Lecture notes on an antibody against a bacteriocin: what the target rewards and what it refuses

The target is a bacteriocin from Eubacteriales, and the sequence used may be one domain of it.

Target sequence: MNGMEKMTKKEMEMVTGGKCNSDYGYFFCCPANADDMVATIKNLMNSGQKDKASRYIQFCYEVCGY

Starting binder, an antibody Fv with heavy and light chains: VH: QVQLVESGGGLVKPGGSLRLSCAASGFTLSDVSTSWVRQAPGKGLEWVGRIRSKSFGGTTDYAAPVKGRFTFSRDDSKNTLYLQMSSLKTEDTALYYCTTKGIIDGDPFTLSYYWGQGTLVTVSS VL: DIQMTQSPSSLSASVGDRVTITCRASQSIGSSLNWYQQKPGKAPKFLIYAARYLAGGVPSRFRGSGSGTDFTLTISSLQPEDFATYYCQQTKSVPYTFGQGTKVEIK

Folding the sequences together gives this model.
């Protein structure tokens, strides 16, 4: 069940085509577009992950140009 | 209540220096990116620079007209961002705003955006 | 540097009118565009982020659209409180340049 190998930062940047970084123990990659960004924020907020959502928003703003 | 308050503006001669402050309340300033934007009297908005949050290294970027003359710094104990201006020119005359973006007041489904009221810098002989 | 050009520079309109403001980038910025409203003597207020998403508290009569180089801000039915100057700003790459502004005046 846990057979999925975790990708490195470089591997994730290759797959997503965007910059990736770790922040406060979270690993983020830039969204492909604004719609994906908003969907991610909503999913995090709806699942009660307010701290992660706040850090993701700052990552999107500071790294991804949003 | 979330608030940003700029201060430290005033009248200064060309070649002079001033330090502007951006004091934050209701959130931790070092957790967010903060920008400075200026507006000359009767003119549009001009981006001056930004400082990234501490977690992204607190790195700074400046607009070309101010690079080398303006420097950001933070005092985390006072929850305050400073803009040190030196070698001031008449074209630096403007109302200076600090601004930030994020989920600061806990709105679960919308981003919140905050601006201070601005502080006026007049550079005149 | 990315240049942002707004049009028109000013317009006159009546309450209830549909108003459209355009913003063009000198190179592609994807959806990395903000819109701001500024009333005389007041700080700017964020309206739109990422080209089309409303900031908190912004009425639904405001709508942003576009991607790449061509963007629009539309007010579907102009209200008295909407008379202001509007600015676009690209956030793709530093320096995060603003458009020159569009003043919306009462007819």
């Amino acid at each position: 069940m846990n057979g999925m190998e975790k990708m490195t930062k470089k591997e994730m940047e290759m797959v997503t085509g965007g910059k990736c970084n770790s922040d406060y123990g979270y690993f983020f990659c830039c969204p492909a577009n604004a719609d994906d960004m908003v969907a991610t924020i909503k999913n995090l907020m709806n699942s009660g992950q307010k701290d992660k959502a706040s850090r993701y928003i700052q990552f999107c703003y500071e790294v991804c140009g949003y | 209540q979330v608030q940003l308050v700029e201060s430290g503006g005033g009248l200064v001669k060309p070649g002079g220096s001033l330090r502007l402050s951006c004091a934050a309340s209701g959130f931790t300033l070092s957790d967010v990116s903060t920008s400075w934007v200026r507006q000359a009297p009767g003119k549009g908005l001009e981006w001056v620079g930004r400082i990234r949050s501490k977690s992204f290294g607190g790195t700074t970027d400046y607009a070309a007209p101010v690079k080398g003359r303006f420097t950001f710094s933070r005092d985390d104990s006072k929850n305050t961002l400073y803009l040190q201006m030196s070698s001031l020119k008449t074209e630096d005359t403007a109302l200076y705003y600090c601004t930030t973006k994020g989920i600061i007041d806990g709105d679960p489904f919308t981003l919140s955006y905050y601006w201070g009221q601005g502080t006026l810098v007049t550079v005149s002989s | 540097d990315i240049q942002m050009t707004q049009s028109p520079s000013s317009l006159s309109a009546s309450v209830g009118d549909r108003v459209t403001i355009t913003c063009r980038a000198s190179q592609s910025i994807g959806s990395s565009l903000n819109w701001y409203q500024q009333k005389p003597g007041k700080a700017p207020k964020f309206l739109i982020y990422a080209a089309r998403y409303l900031a908190g508290g912004v009425p639904s009569r405001f709508r942003g659209s576009g991607s790449g180089t061509d963007f629009t801000l539309t007010i579907s039915s102009l209200q008295p409180e909407d008379f202001a100057t509007y600015y676009c700003q690209q956030t793709k790459s530093v320096p995060y340049t603003f458009g020159q502004g569009t003043k919306v005046e009462i007819k």

Every structure here was modelled, and every verdict on whether a mutation raised, lowered or preserved binding was computed, not measured. Residues are numbered sequentially along each chain.

The first round changed two neighbors in CDR-H3, the heavy-chain mutations K101H/G102L. In the starting binder, K101 packed against the target's Y61 and its backbone hydrogen-bonded to the target's Q58. G102, with no side chain, only brushed I57 and Q58. Following K101H/G102L, the binder was predicted to bind the target more strongly, and the pair became the running best. In the new model L102 packed against I57 and Y61 and its backbone took up the hydrogen bond to Q58, while H101 had no lasting contact. A plausible reason is that leucine offered the helix an apolar surface that glycine lacked. The two mutations arrived together, though, so neither could be credited alone.

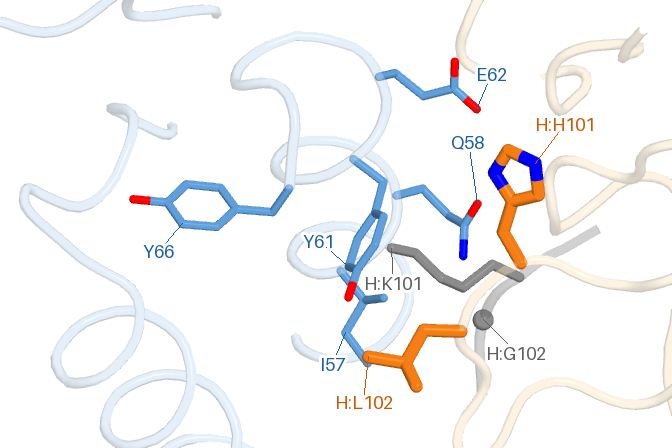
Heavy-chain K101H/G102L in close-up, with the old side chains in gray, the new ones in orange and the target's I57, Q58, Y61, E62 and Y66 in blue. The close-ups each come from a single predicted structure, whose polar contacts are dashed; the text counts only contacts that most of the models share.

The second round moved to CDR-H2 with heavy-chain S53N/S55I. In the running best, S53 sat at the edge of the target's E62 with little contact, and S55 packed against the target's Y24. S53N/S55I likely left complex formation unaffected, by the computed ranking, so the running best stayed as it was. N53 now hydrogen-bonded to Q58, and I55 still packed against Y24. The new hydrogen bond brought no visible gain, perhaps because F56, next door, lost its contact with the target's V63.

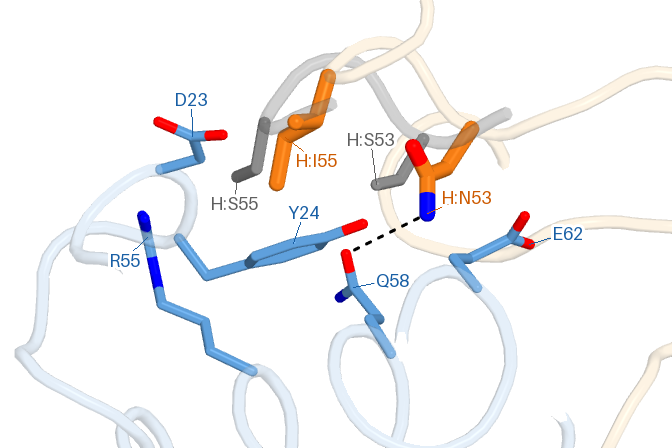
Heavy-chain S53N/S55I, shown with the target's D23, Y24, R55, Q58 and E62.

The third round tested position 55 alone, with heavy-chain S55A. The serine packed against Y24, and the mutation removed only its small polar group. In the presence of S55A, predicted binding to the target appeared unaffected, and the mutation was not carried forward. A55 kept the contact with Y24, which suggests that the serine's hydroxyl contributed little here.

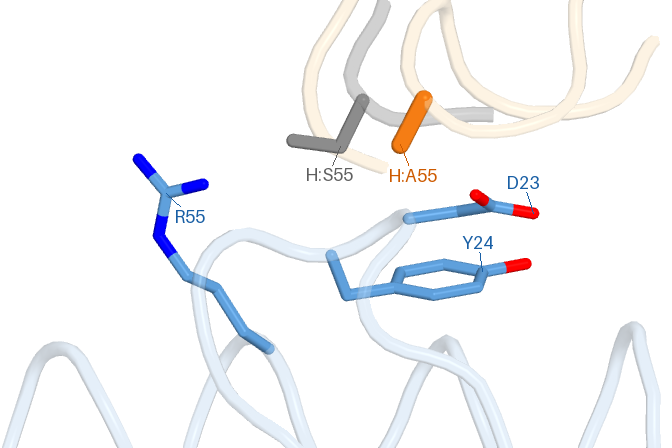
Heavy-chain S55A, shown with the target's D23, Y24 and R55.

The fourth round returned to CDR-H3 with heavy-chain I104T. I104 lay against M45, A53 and I57, a largely apolar patch on the target's helices. When I104T was introduced into the running best, predicted binding to the target declined, and the mutation was dropped. T104 held no lasting contact, and L102 also lost its packing on I57 and Y61. The likely reason is that threonine, smaller and more polar, filled the apolar patch poorly.

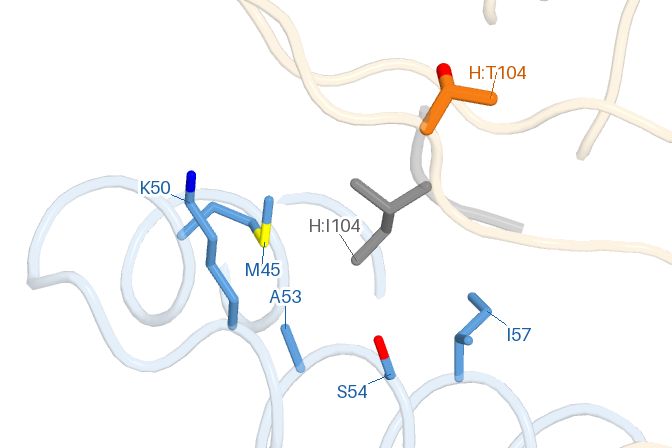
Heavy-chain I104T, shown with the target's M45, K50, A53, S54 and I57.

The fifth round paired two CDR-H2 mutations, heavy-chain S53N/F56E. S53 again had only slight contact with E62, whereas F56 packed broadly, against Y24, Q58, E62 and V63. S53N/F56E rendered the binder far less potent, by prediction, at binding the target, and the running best was kept. The model could not place the altered binder reliably, so there were no new contacts to read. One likely factor is charge: E56 would have put a negative side chain where F56 had packed against the target's own negative E62. S53N had been tolerated alongside S55I, which points suspicion at F56E without proving it.

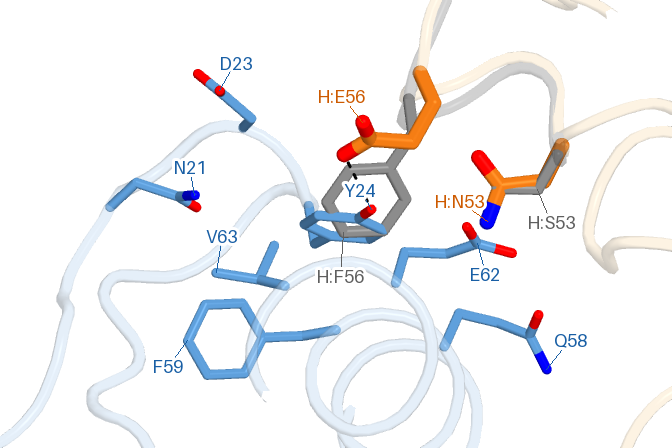
Heavy-chain S53N/F56E, shown with the target's N21, D23, Y24, Q58, F59, E62 and V63.

The sixth round tried another polar residue at position 104, heavy-chain I104N. The isoleucine it replaced was the one packed against M45, A53 and I57. Following I104N, the binder was predicted to bind the target more weakly, though this verdict was only probable, and the mutation was not kept. N104 made no lasting contact. A new salt bridge between heavy-chain D31 and the target's R55 did not appear to make up for it. As with threonine, the likely reason is that a polar side chain suited this apolar patch badly.

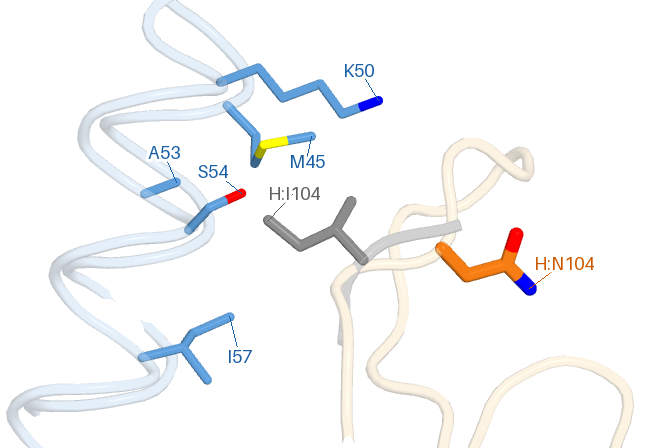
Heavy-chain I104N, shown with the target's M45, K50, A53, S54 and I57.

The seventh round changed the far end of CDR-H3, with heavy-chain Y113P. Y113 made only a light contact with the target's Y61. Y113P likely left complex formation unaffected, according to the prediction, and the running best was unchanged. P113 touched nothing steadily, but heavy-chain S33 and light-chain Y96 both came to pack against Y61. Since Y113 had contributed so little contact, its loss was probably easy to absorb.

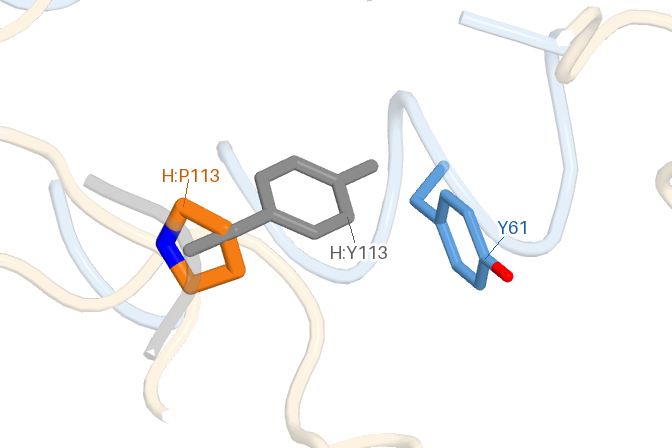
Heavy-chain Y113P, shown with the target's Y61.

The eighth round turned to the light chain and a framework residue beside CDR-L2, with the mutation Y49V. Y49 had only marginal contact with the target's V38 and Y61. In the presence of Y49V, predicted binding to the target appeared greatly diminished, and the mutation was rejected. The model gave no dependable placement for the new complex. The slight contacts of Y49 do not explain so large a loss, and its cause remains open.

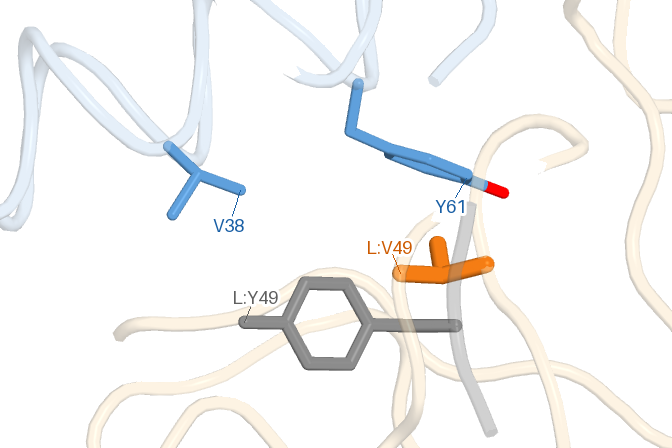
Light-chain Y49V, shown with the target's V38 and Y61.

The ninth round combined heavy-chain S55A/L102G. S55 packed against Y24, while L102 packed against I57 and Y61 and made its backbone hydrogen bond to Q58. When S55A/L102G was introduced into the running best, predicted binding to the target held steady, so the running best stayed in place. A55 kept Y24, and G102 kept the backbone hydrogen bond while giving up the side-chain packing. Heavy-chain S33 now packed against Y61, which may have offset part of that loss. The result also cautions against crediting L102 with the gain of the first round.

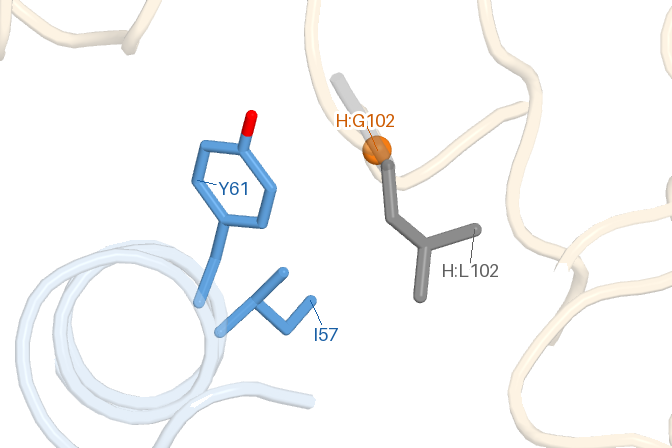
Heavy-chain L102G, shown with the target's I57 and Y61.

The tenth round used the same two positions, with heavy-chain S55A/L102R. The old residues were again S55 on Y24 and L102 on I57 and Y61. S55A/L102R rendered the binder less potent, by prediction, at binding the target, and neither mutation was carried forward. A55 still packed against Y24, but R102 found no lasting contact and the backbone hydrogen bond to Q58 disappeared. S55A alone had been neutral, so L102R was the likelier cause. A large, charged side chain probably fitted poorly where leucine had packed.

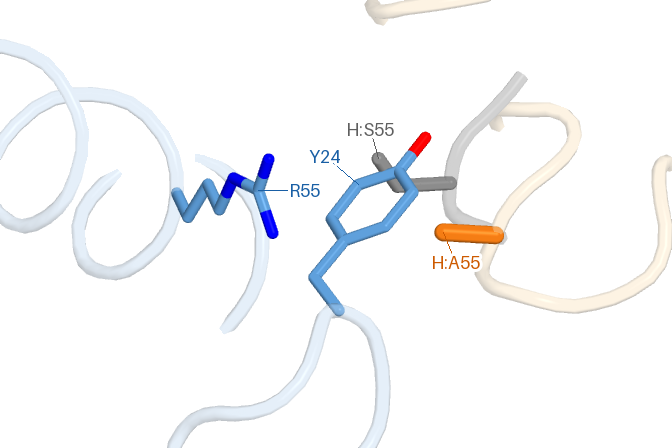
Heavy-chain S55A, shown with the target's Y24 and R55.

The eleventh round changed CDR-H1, with heavy-chain S33N. S33 hydrogen-bonded to E62 and, through its backbone, to Q58. Following S33N, the binder was predicted to bind the target as strongly as before, and the running best remained. N33 kept the hydrogen bond to E62 but lost the one to Q58. Asparagine is also polar and uncharged, which probably explains why it could stand in for serine beside E62.

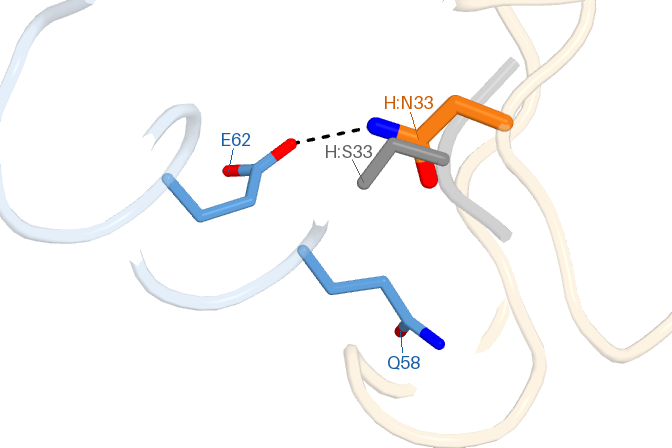
Heavy-chain S33N, shown with the target's Q58 and E62.

The twelfth round joined heavy-chain S55T/H101K, the second of which restored the starting lysine. S55 packed against Y24, and H101 had no lasting contact. S55T/H101K likely disfavored complex formation, by the computed ranking, and was set aside. K101 gained packing on Y61 and a hydrogen bond to the backbone of Y66, but T55 hardly met Y24, and the whole binder shifted on the target. L102 lost I57 and Y61, and I104 lost M45. The loss of this apolar packing may account for the decline, but the two mutations could not be separated.

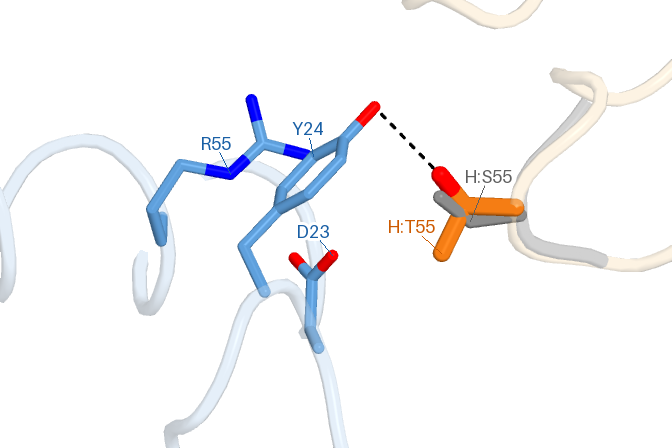
Heavy-chain S55T, with the old binder laid onto the new pose and the target's D23, Y24 and R55 shown.

The thirteenth round altered CDR-L2, with light-chain Y53R. Y53 packed against A34, D35 and V38 and hydrogen-bonded to D35. In the presence of Y53R, predicted binding to the target appeared greatly diminished, and the running best was kept. No trustworthy placement emerged. Arginine might have been expected to attract the negative D35, but that evidently did not make up for losing the tyrosine, whose aromatic ring had packed against A34 and V38.

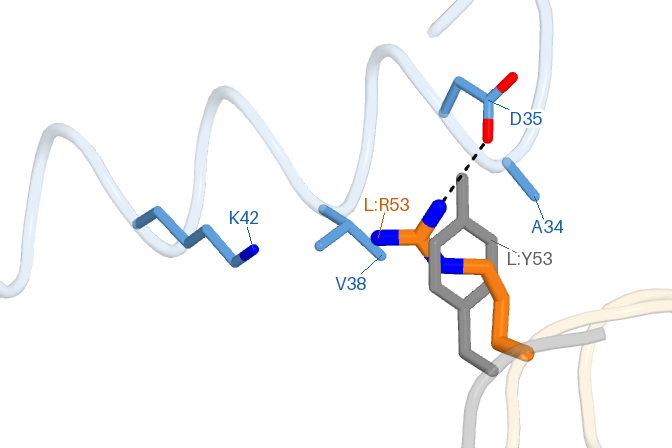
Light-chain Y53R, shown with the target's A34, D35, V38 and K42.

The fourteenth round stayed in CDR-L2, with light-chain A50L. A50 only grazed A34, M37 and Y61. When A50L was introduced into the running best, predicted binding to the target improved, and the mutation was carried forward. L50 packed against A34, M37 and Y66. The larger apolar side chain probably covered this apolar surface better than alanine could.

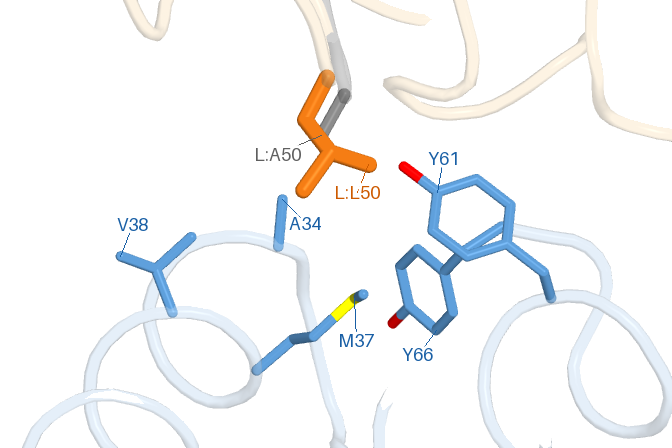
Light-chain A50L, shown with the target's A34, M37, V38, Y61 and Y66.

The fifteenth round paired heavy-chain S55A/F56N, now on a binder carrying L50. S55 packed against Y24, and F56 against Q58, F59, E62 and V63. S55A/F56N rendered the binder more potent, by prediction, at binding the target, and the pair joined the running best. A55 kept Y24, N56 packed against Y24 and E62, and S33 now packed against E62 as well. S55A had been neutral by itself, so F56N probably carried the gain. A polar, uncharged side chain may suit the surroundings of E62 better than a greasy one.

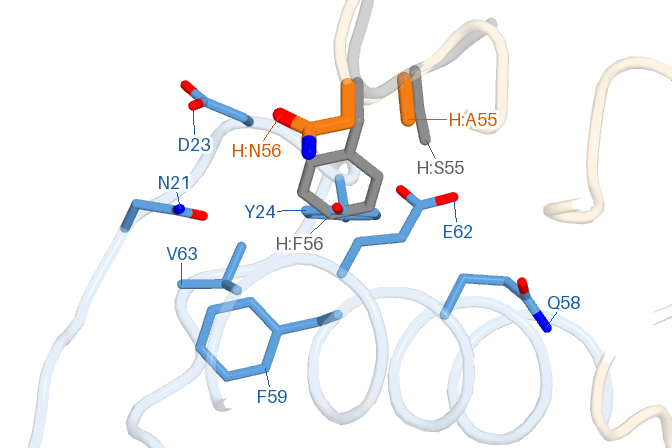
Heavy-chain S55A/F56N, shown with the target's N21, D23, Y24, Q58, F59, E62 and V63.

No rounds followed. The overall best was this last binder, which differs from the start by heavy-chain K101H, G102L, S55A and F56N and light-chain A50L. It was predicted to bind far more strongly than the starting binder, and its modelled interface deserves moderate confidence.

Final binder: VH: QVQLVESGGGLVKPGGSLRLSCAASGFTLSDVSTSWVRQAPGKGLEWVGRIRSKANGGTTDYAAPVKGRFTFSRDDSKNTLYLQMSSLKTEDTALYYCTTHLIIDGDPFTLSYYWGQGTLVTVSS VL: DIQMTQSPSSLSASVGDRVTITCRASQSIGSSLNWYQQKPGKAPKFLIYLARYLAGGVPSRFRGSGSGTDFTLTISSLQPEDFATYYCQQTKSVPYTFGQGTKVEIK

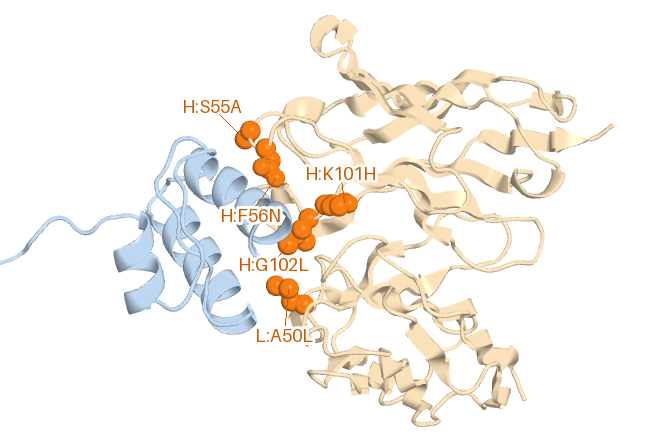
The whole final complex, with the target in pale blue, the binder in pale orange and the side chains that differ from the start as orange spheres.

Taken together, the predictions favor a binder that matches this target's helices patch by patch. Heavy-chain position 104 wants an apolar side chain against M45, A53 and I57; threonine and asparagine both fell short there. Light-chain position 50 favors leucine over alanine, against A34, M37 and Y66. Light-chain Y53, beside D35 and V38, is best kept, since arginine was costly, and so is Y49, although its contacts do not show why.

Around E62, the predictions favor polar, uncharged side chains. Serine or asparagine served at heavy-chain position 33, and asparagine at 56 probably helped, while glutamate at 56 is best avoided. Position 55 needs only something small against Y24: alanine matched serine, and isoleucine was tolerated alongside S53N. Threonine there was tried only with H101K, so its own effect is unknown.

At heavy-chain position 102, leucine and glycine both appear acceptable, but arginine does not. Histidine at 101 came in with a winning pair, and restoring lysine was part of a losing one, which favors histidine without settling the matter. Y113 appears free to change, at least to proline.